# Side-chain substitutions in a minibinder against a Paramecium tRNA deaminase

The target is the tRNA(adenine(34)) deaminase of Paramecium, possibly represented here by a single domain. The site addressed by the 68-residue minibinder combines a largely hydrophobic helical surface with neighbouring loops. All structures and binding effects described here are computed predictions, and none has been measured.

Target sequence: MELQKEDILKYMKMALEQAELGRQNKEVPVGCVIVNRNDGKIVEKAYNNTNKSKNATQHCEIICINRMNRDLEDCILFVTCEPCIMCGQALNYVKIHSVYYGCNNSRFGGNGTVLSLNKYPSFGGHLEYDCMKILQDFYEEGNENIEEQFRHRKKQKQ

Starting binder sequence: NKIEKEIEKIVEEFLEKHGLKKYKSEKVKEIVYAIALQLLLEQEIYGEEFTIEIILEQIESNIKIFLQ

At the outset, the binder's second helix lies along target Ile85, Met86, Gln89, Ala90 and Tyr93 and reaches the loop residue Phe108. Its third helix meets the target loop from Lys54 to Thr57, together with target Asn66 and Tyr93. Substitutions always refer to the binder. Each variant is made from, and compared with, the working design, meaning the best obtained up to that point.

1. E4K/K27R/E30Q/E49R scores below the starting design and is not kept. No reliable pose emerges, so only the former contacts offer clues. Binder Glu30 formed a salt bridge with target Lys119, which glutamine cannot maintain, while arginine at 27 preserves a positive charge near target Lys95. The overall shift toward positive charge may suit these surroundings poorly.

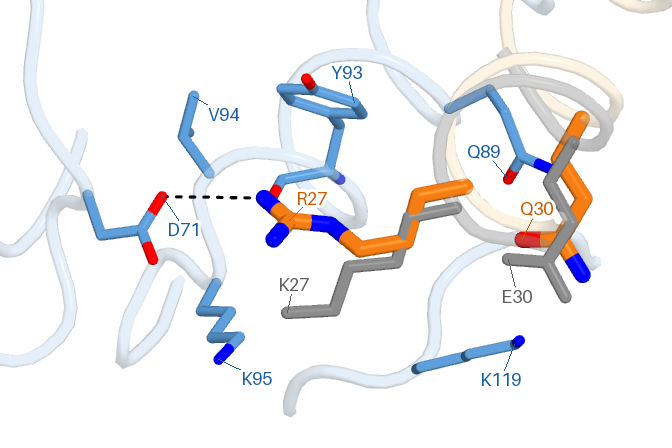
K27R and E30Q near target Gln89, Tyr93, Lys95 and Lys119, with old side chains gray, new ones orange and target residues blue. Throughout, dashed lines are the polar contacts of just the one model drawn; the text follows the consensus of the predictions, so the two can differ.

2. K21E/K27E/L41Y/I45V gives a predicted gain and becomes the working design. Binder Glu27 stays against target Tyr93 without the like-charge pairing with Lys95. The larger Tyr41 spans target Ile85 and Phe108, where leucine reached only Phe108, and Val45 retains its contact with that ring. Charge relief and broader hydrophobic coverage may both contribute, although the pose also shifts and no substitution is isolated.

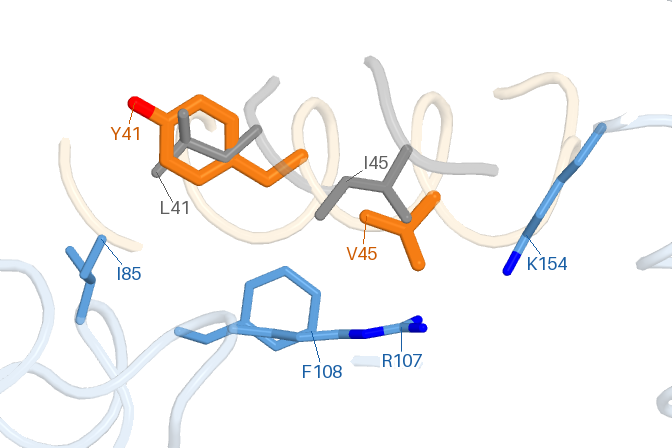
I45V and L41Y beside target Ile85, Arg107 and Phe108.

3. With E27Y/A34S/E42L/I65Q, predicted binding is far weaker, and the variant is dropped. The complex cannot be placed with confidence. Binder Ala34 had rested against target Ile85 and Gln89, and binder Ile65 against target Ile65, Asn66 and Tyr93. Polar groups at these packed positions could be costly, but the other substitutions may share responsibility.

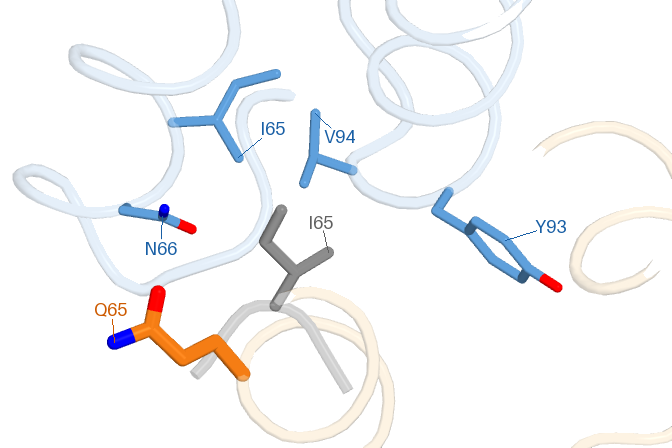
I65Q near target Ile65, Asn66, Tyr93 and Val94.

4. I35V scores far below the working design and is discarded. Binder Ile35 lay against target Met86, and the valine variant yields no dependable pose. Removing a methyl group may loosen the hydrophobic fit given the surrounding side chains of this particular design.

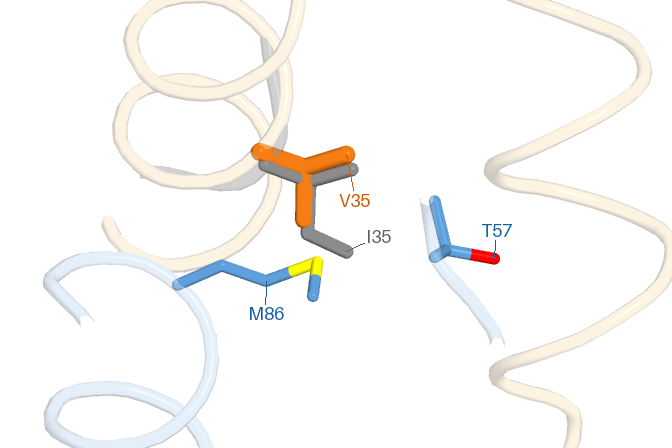
I35V beside target Thr57 and Met86.

5. H18N/V28M/N62V brings a predicted loss and is set aside. Binder Val62 gives up the hydrogen bonds that asparagine made to target Thr57, Gln58 and Asn66, and simply leans on Thr57. Binder Met28 meets target Tyr93 as valine did, while Ile31 loses target Ala90 and Leu39 leaves target Ala56 and Thr57. The new packing may be too limited to repay these losses.

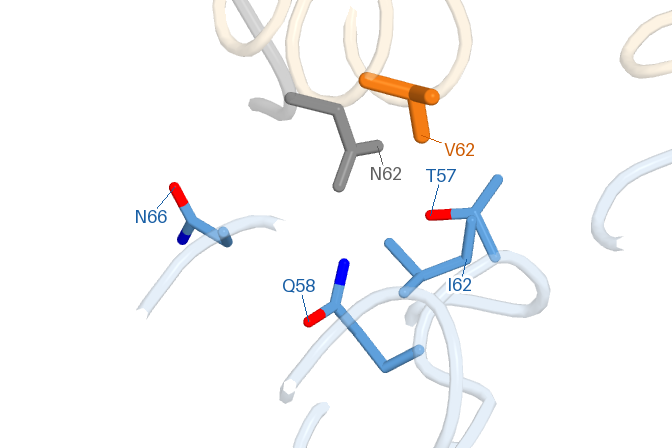
N62V among target Thr57, Gln58, Ile62 and Asn66.

6. I31L/I35V/N62V scores above the working design and replaces it. Binder Leu31 adds target Tyr93 to its contacts with Gln89 and Ala90, Val35 remains on target Met86, and Val62 reaches target Ile62 as well as Thr57. Hydrogen bonds appear from binder Glu30 to target Gln89 and from binder Ser61 to target Thr57. Both valines featured in earlier losses, which suggests that their value depends on their neighbours, perhaps on the different shape of Leu31.

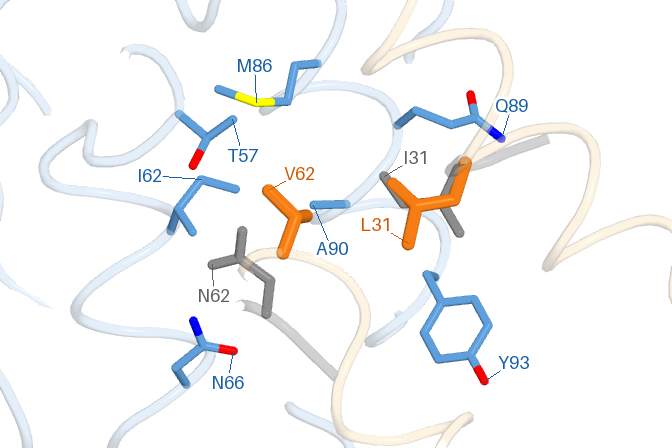
I31L and N62V with target Thr57, Ile62, Gln89, Ala90 and Tyr93.

7. F50M makes predicted binding stronger and is carried forward. Phe50, in a binder loop, only grazed target Ala56, and methionine has no persistent target contact. The contacts do not explain the gain.

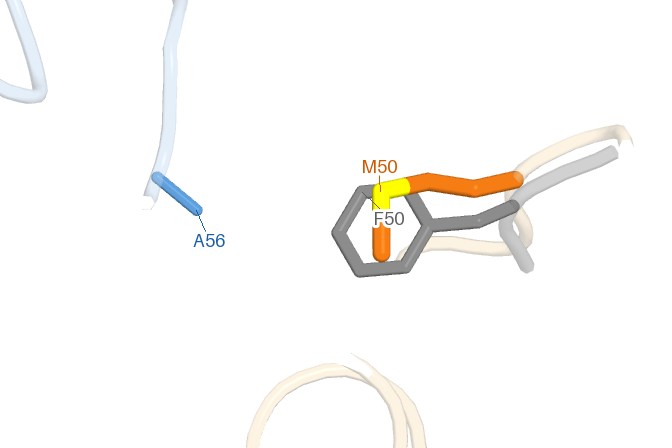
F50M near target Ala56.

8. For E27D/Q38N/Q58L the outcome is a predicted loss, leaving the working design unchanged. Binder Asp27 still touches target Tyr93. The shorter Asn38 keeps the hydrogen bond to the backbone of target Ile85 but no longer reaches Phe108. Binder Leu58 contacts target Asn55 and Thr57, yet cannot reproduce glutamine's hydrogen bond to the Ala56 backbone. Either lost interaction could matter.

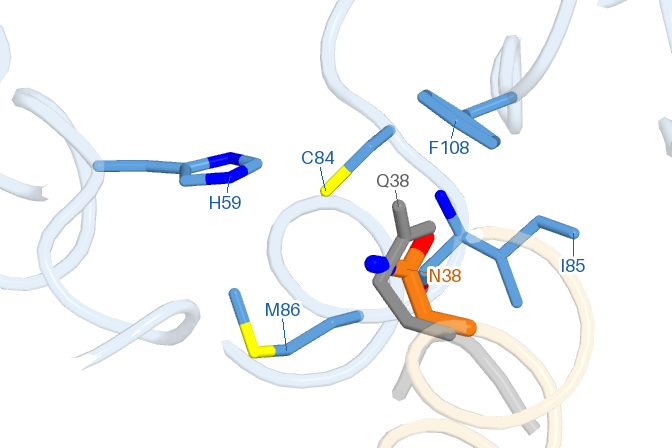
Q38N beside target Cys84, Ile85, Met86 and Phe108.

9. V62S scores below the working design and is not adopted. Serine stays on target Thr57 but loses target Ile62, and binder Phe66 parts from target Val94. New hydrogen bonds from the binder backbone to target Asn66 apparently do not compensate, suggesting that nonpolar bulk at 62 is useful in this arrangement.

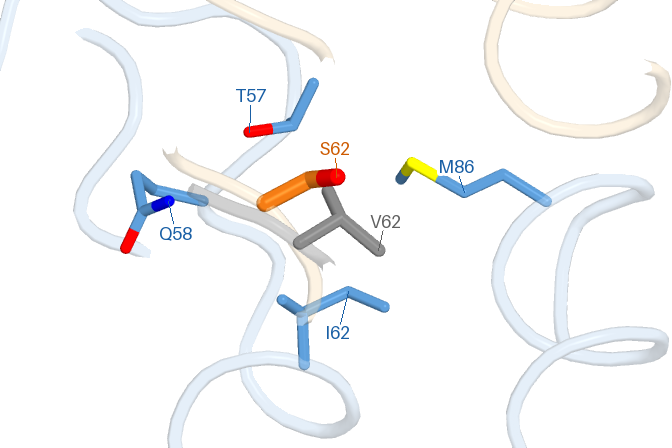
V62S beside target Thr57 and Ile62.

10. Predicted binding is weaker with E42F, so glutamate is retained. Binder Glu42 lay against target Phe108, whereas phenylalanine contacts target Ala56. Binder Tyr41 also loses target Ile85, and Val45 loses target Arg107 and Phe108. The bulky ring seems to disturb the packing along this end of the second helix.

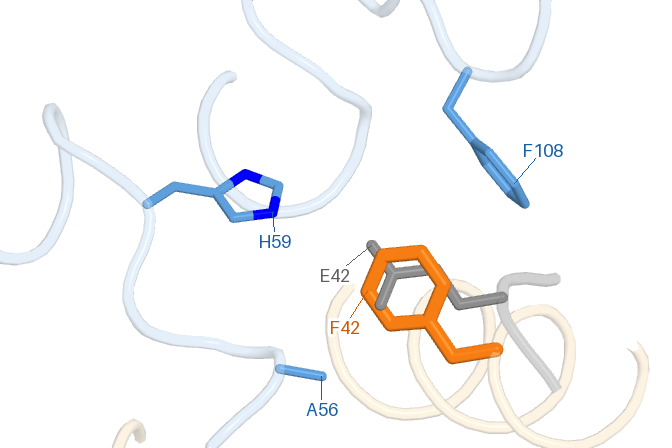
E42F with target Ala56, His59 and Phe108.

11. Y46F results in a predicted loss and is rejected. The binder's ring still meets target Phe108 and additionally touches target Gln156. Only a hydroxyl group has been removed, and the contacts offer no explanation for its apparent value.

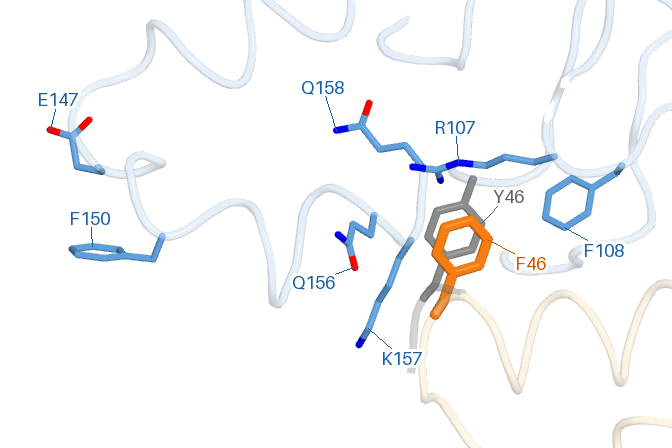
Y46F near target Arg107, Phe108 and Gln156.

12. E13I/S25D/V28M/E44R produces a predicted gain and is taken as the working design. Binder Asp25 accepts a hydrogen bond from target Tyr93, where serine had no lasting contact, and Met28 keeps valine's contact with that residue. Positions 13 and 44 have no stable target partner before or after. The new bond is a plausible source of the gain, though it is not tested separately.

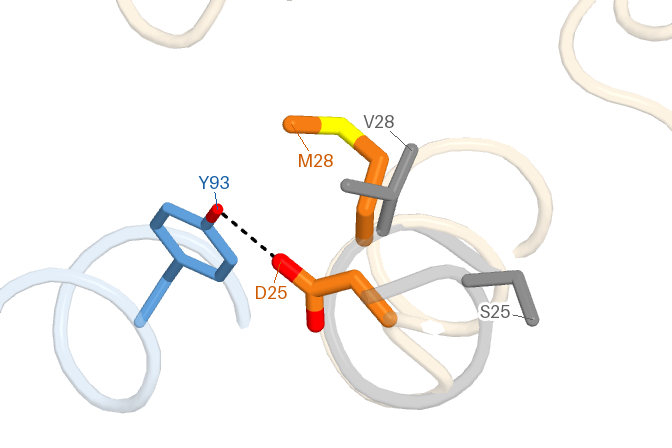
V28M and S25D around target Tyr93.

13. D25S/Q38N/L39Y/V45M scores far below the working design and goes no further. The binder's hydrogen bond to target Tyr93 disappears, and Asn38 holds only target Met86, losing Cys84, Phe108 and the Ile85 backbone. Binder Tyr39 stays on target Thr57, but Met45 exchanges target Arg107 and Phe108 for Phe150. The pose shifts, and new hydrogen bonds to target Asn51, Lys54 and Ala56 seem a poor replacement.

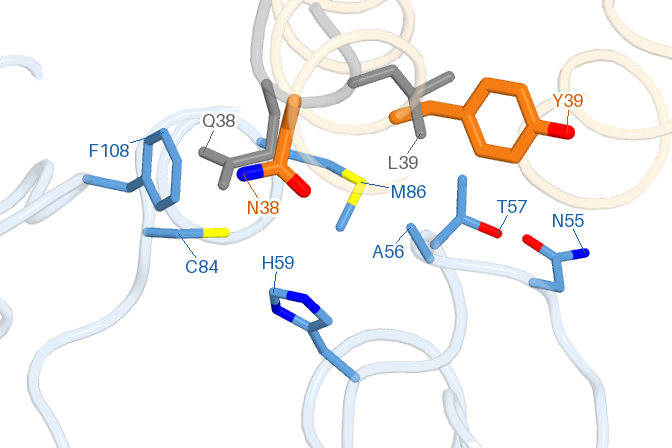
Q38N and L39Y near target Thr57, Cys84, Met86 and Phe108.

14. A large predicted loss follows A34G/S61I/F66Y, which is not retained. Binder Gly34 only brushes target Ile85 and Gln89, where alanine fitted closely, and glycine may also destabilize the helix. Binder Ile61 cannot make serine's hydrogen bonds to target Asn55 and Thr57. Binder Tyr66 keeps target Tyr93 and Val94 but loses target Ile65, so the interface thins in several places at once.

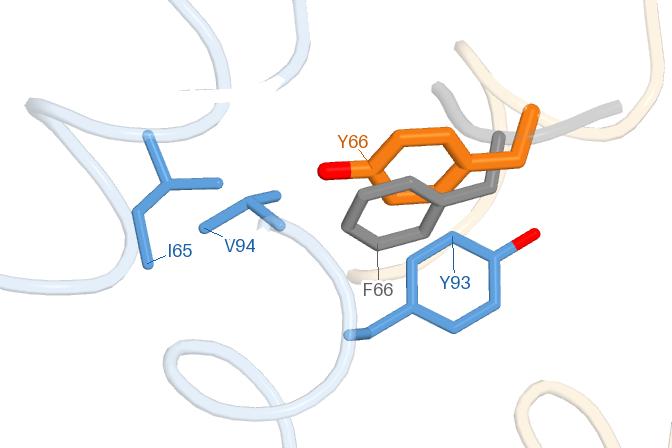
F66Y beside target Ile65, Tyr93 and Val94.

15. Y41W/V62S/F66V weakens predicted binding, and the working design stands. Binder Trp41 touches target Phe108 but not Ile85, Ser62 again loses target Ile62, and the small Val66 reaches only target Tyr93. Hydrogen bonds to target Tyr93, Gln89 and the Ile85 backbone also vanish. Reduced hydrophobic coverage probably contributes, despite new bonds to target Asn66.

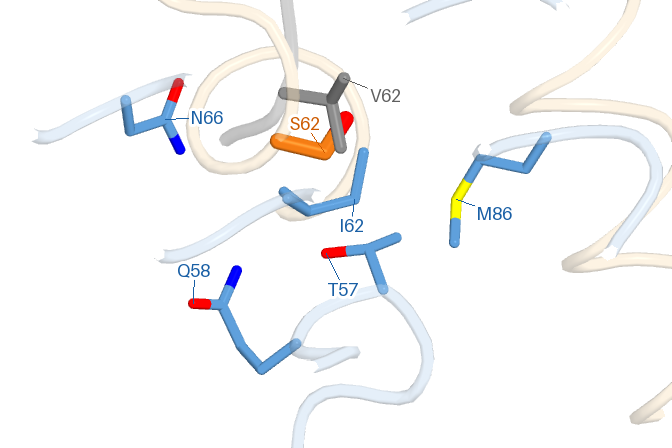
V62S near target Thr57, Ile62 and Asn66.

16. L31I/Q38N/S61H scores far below the working design and is discarded. Binder Ile31 trades target Ala90 for Tyr93, and Asn38 is again left with target Met86 alone. Binder His61 hydrogen-bonds to target Asn55 but no longer to Thr57. The recurring loss of target Phe108 suggests that asparagine is too short for position 38, although it never appears as a lone substitution.

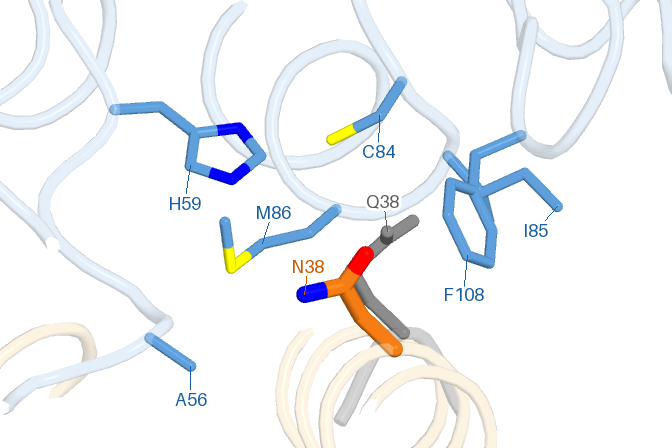
Q38N with target Cys84, Ile85, Met86 and Phe108.

17. Predicted binding is much weaker for Q38L/L39Y/V45I/V62E, which is also dropped. No trustworthy pose is available. Leucine lacks the amide through which binder Gln38 bonded to the target Ile85 backbone, and Glu62 introduces a charge where valine met target Thr57 and Ile62. Both are reasonable suspects, but their effects cannot be separated from the rest.

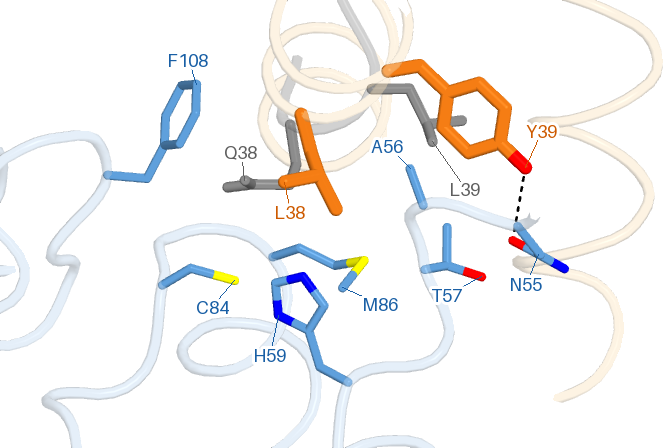
Q38L and L39Y near target Thr57, Cys84, Met86 and Phe108.

18. A34I/E42K/Q58M/F66Y incurs a large predicted loss and is not carried forward. Binder Ile34 and Lys42 keep their predecessors' partners, but binder Leu37 loses target Ile85 and Gln38 loses its bond to that residue's backbone. The added bulk at 34 may hold the helix away. Binder Met58 forfeits hydrogen bonds to the backbone of target Lys54 and Ala56, while Tyr66 retains only target Tyr93.

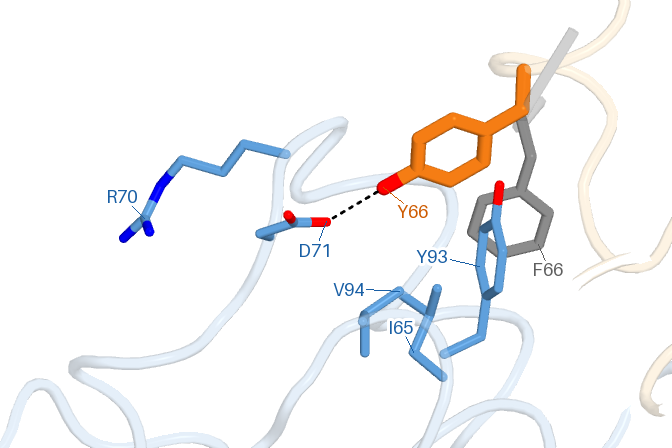
F66Y with target Ile65, Tyr93 and Val94.

19. L31Q/Q38I/L39I/V45W scores far below the working design and is set aside. Binder Gln31 loses target Ala90, Ile38 loses target Cys84 and the Ile85 backbone bond, and Ile39 remains on target Thr57. Binder Trp45 leaves target Arg107 and Phe108 for Asn51 and Ile146. In the shifted pose, binder Asp25, Glu27 and Met28 all part from target Tyr93, which a new salt bridge from Glu27 to target Lys119 apparently cannot offset.

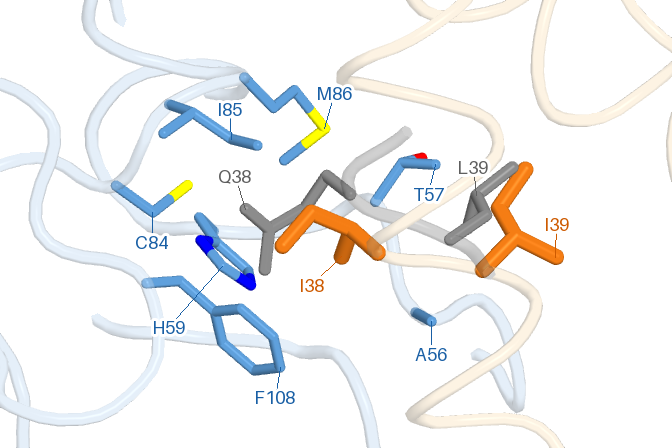
Q38I and L39I near target Thr57, Ile85, Met86 and Phe108.

The best design overall is variant 12, which accumulates the substitutions of variants 2, 6, 7 and 12. It scores far above the starting design, and its interface is predicted with confidence.

Final binder sequence: NKIEKEIEKIVEIFLEKHGLEKYKDEEMKELVYAVALQLLYEQRVYGEEMTIEIILEQIESVIKIFLQ

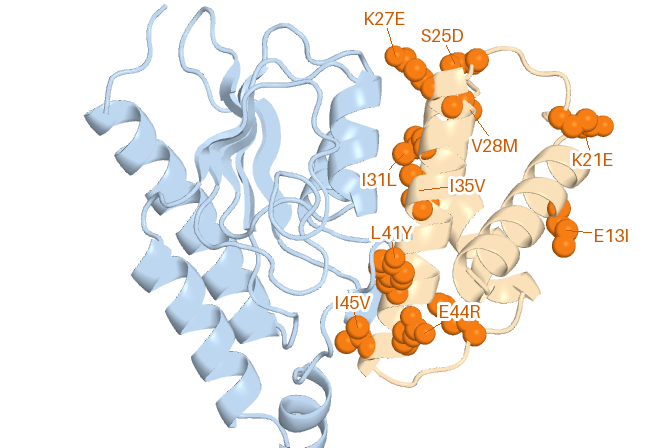
The final complex, with the target pale blue, the binder pale orange and side chains that differ from the start shown as orange spheres.

For this target, the predictions favor a closely fitted second helix running from target Tyr93 to Phe108. Binder Asp25, Glu27 and Met28 surround Tyr93 with a hydrogen-bond acceptor and packing contacts. Along target Ile85 to Ala90, the preferred combination is nonpolar Leu31, Val35 and Leu37, a small Ala34, and Glu30 bonded to Gln89. Binder Gln38 supplies both the reach to touch target Phe108 and an amide for the Ile85 backbone. Tyr41, Glu42, a compact Val45 and Tyr46 complete the binder's cover of that ring.

On the third helix, the predictions favor polar Gln58 and Ser61 facing the target loop from Lys54 to Thr57, followed by hydrophobic Val62 against target Ile62 and Phe66 against target Ile65, Tyr93 and Val94.

Single substitutions argue against phenylalanine at binder positions 42 and 46 and serine at 62, and favor methionine over phenylalanine at 50. Evidence from combined substitutions is less direct, but discourages added positive charge, replacement of Ala34, Gln38 or Phe66, bulky residues at 45, and loss of the hydrogen bonds at 58 and 61. Positions 31, 35 and 62 are best considered together, since Val35 gives a large predicted loss alone yet belongs to a predicted gain alongside Leu31 and Val62.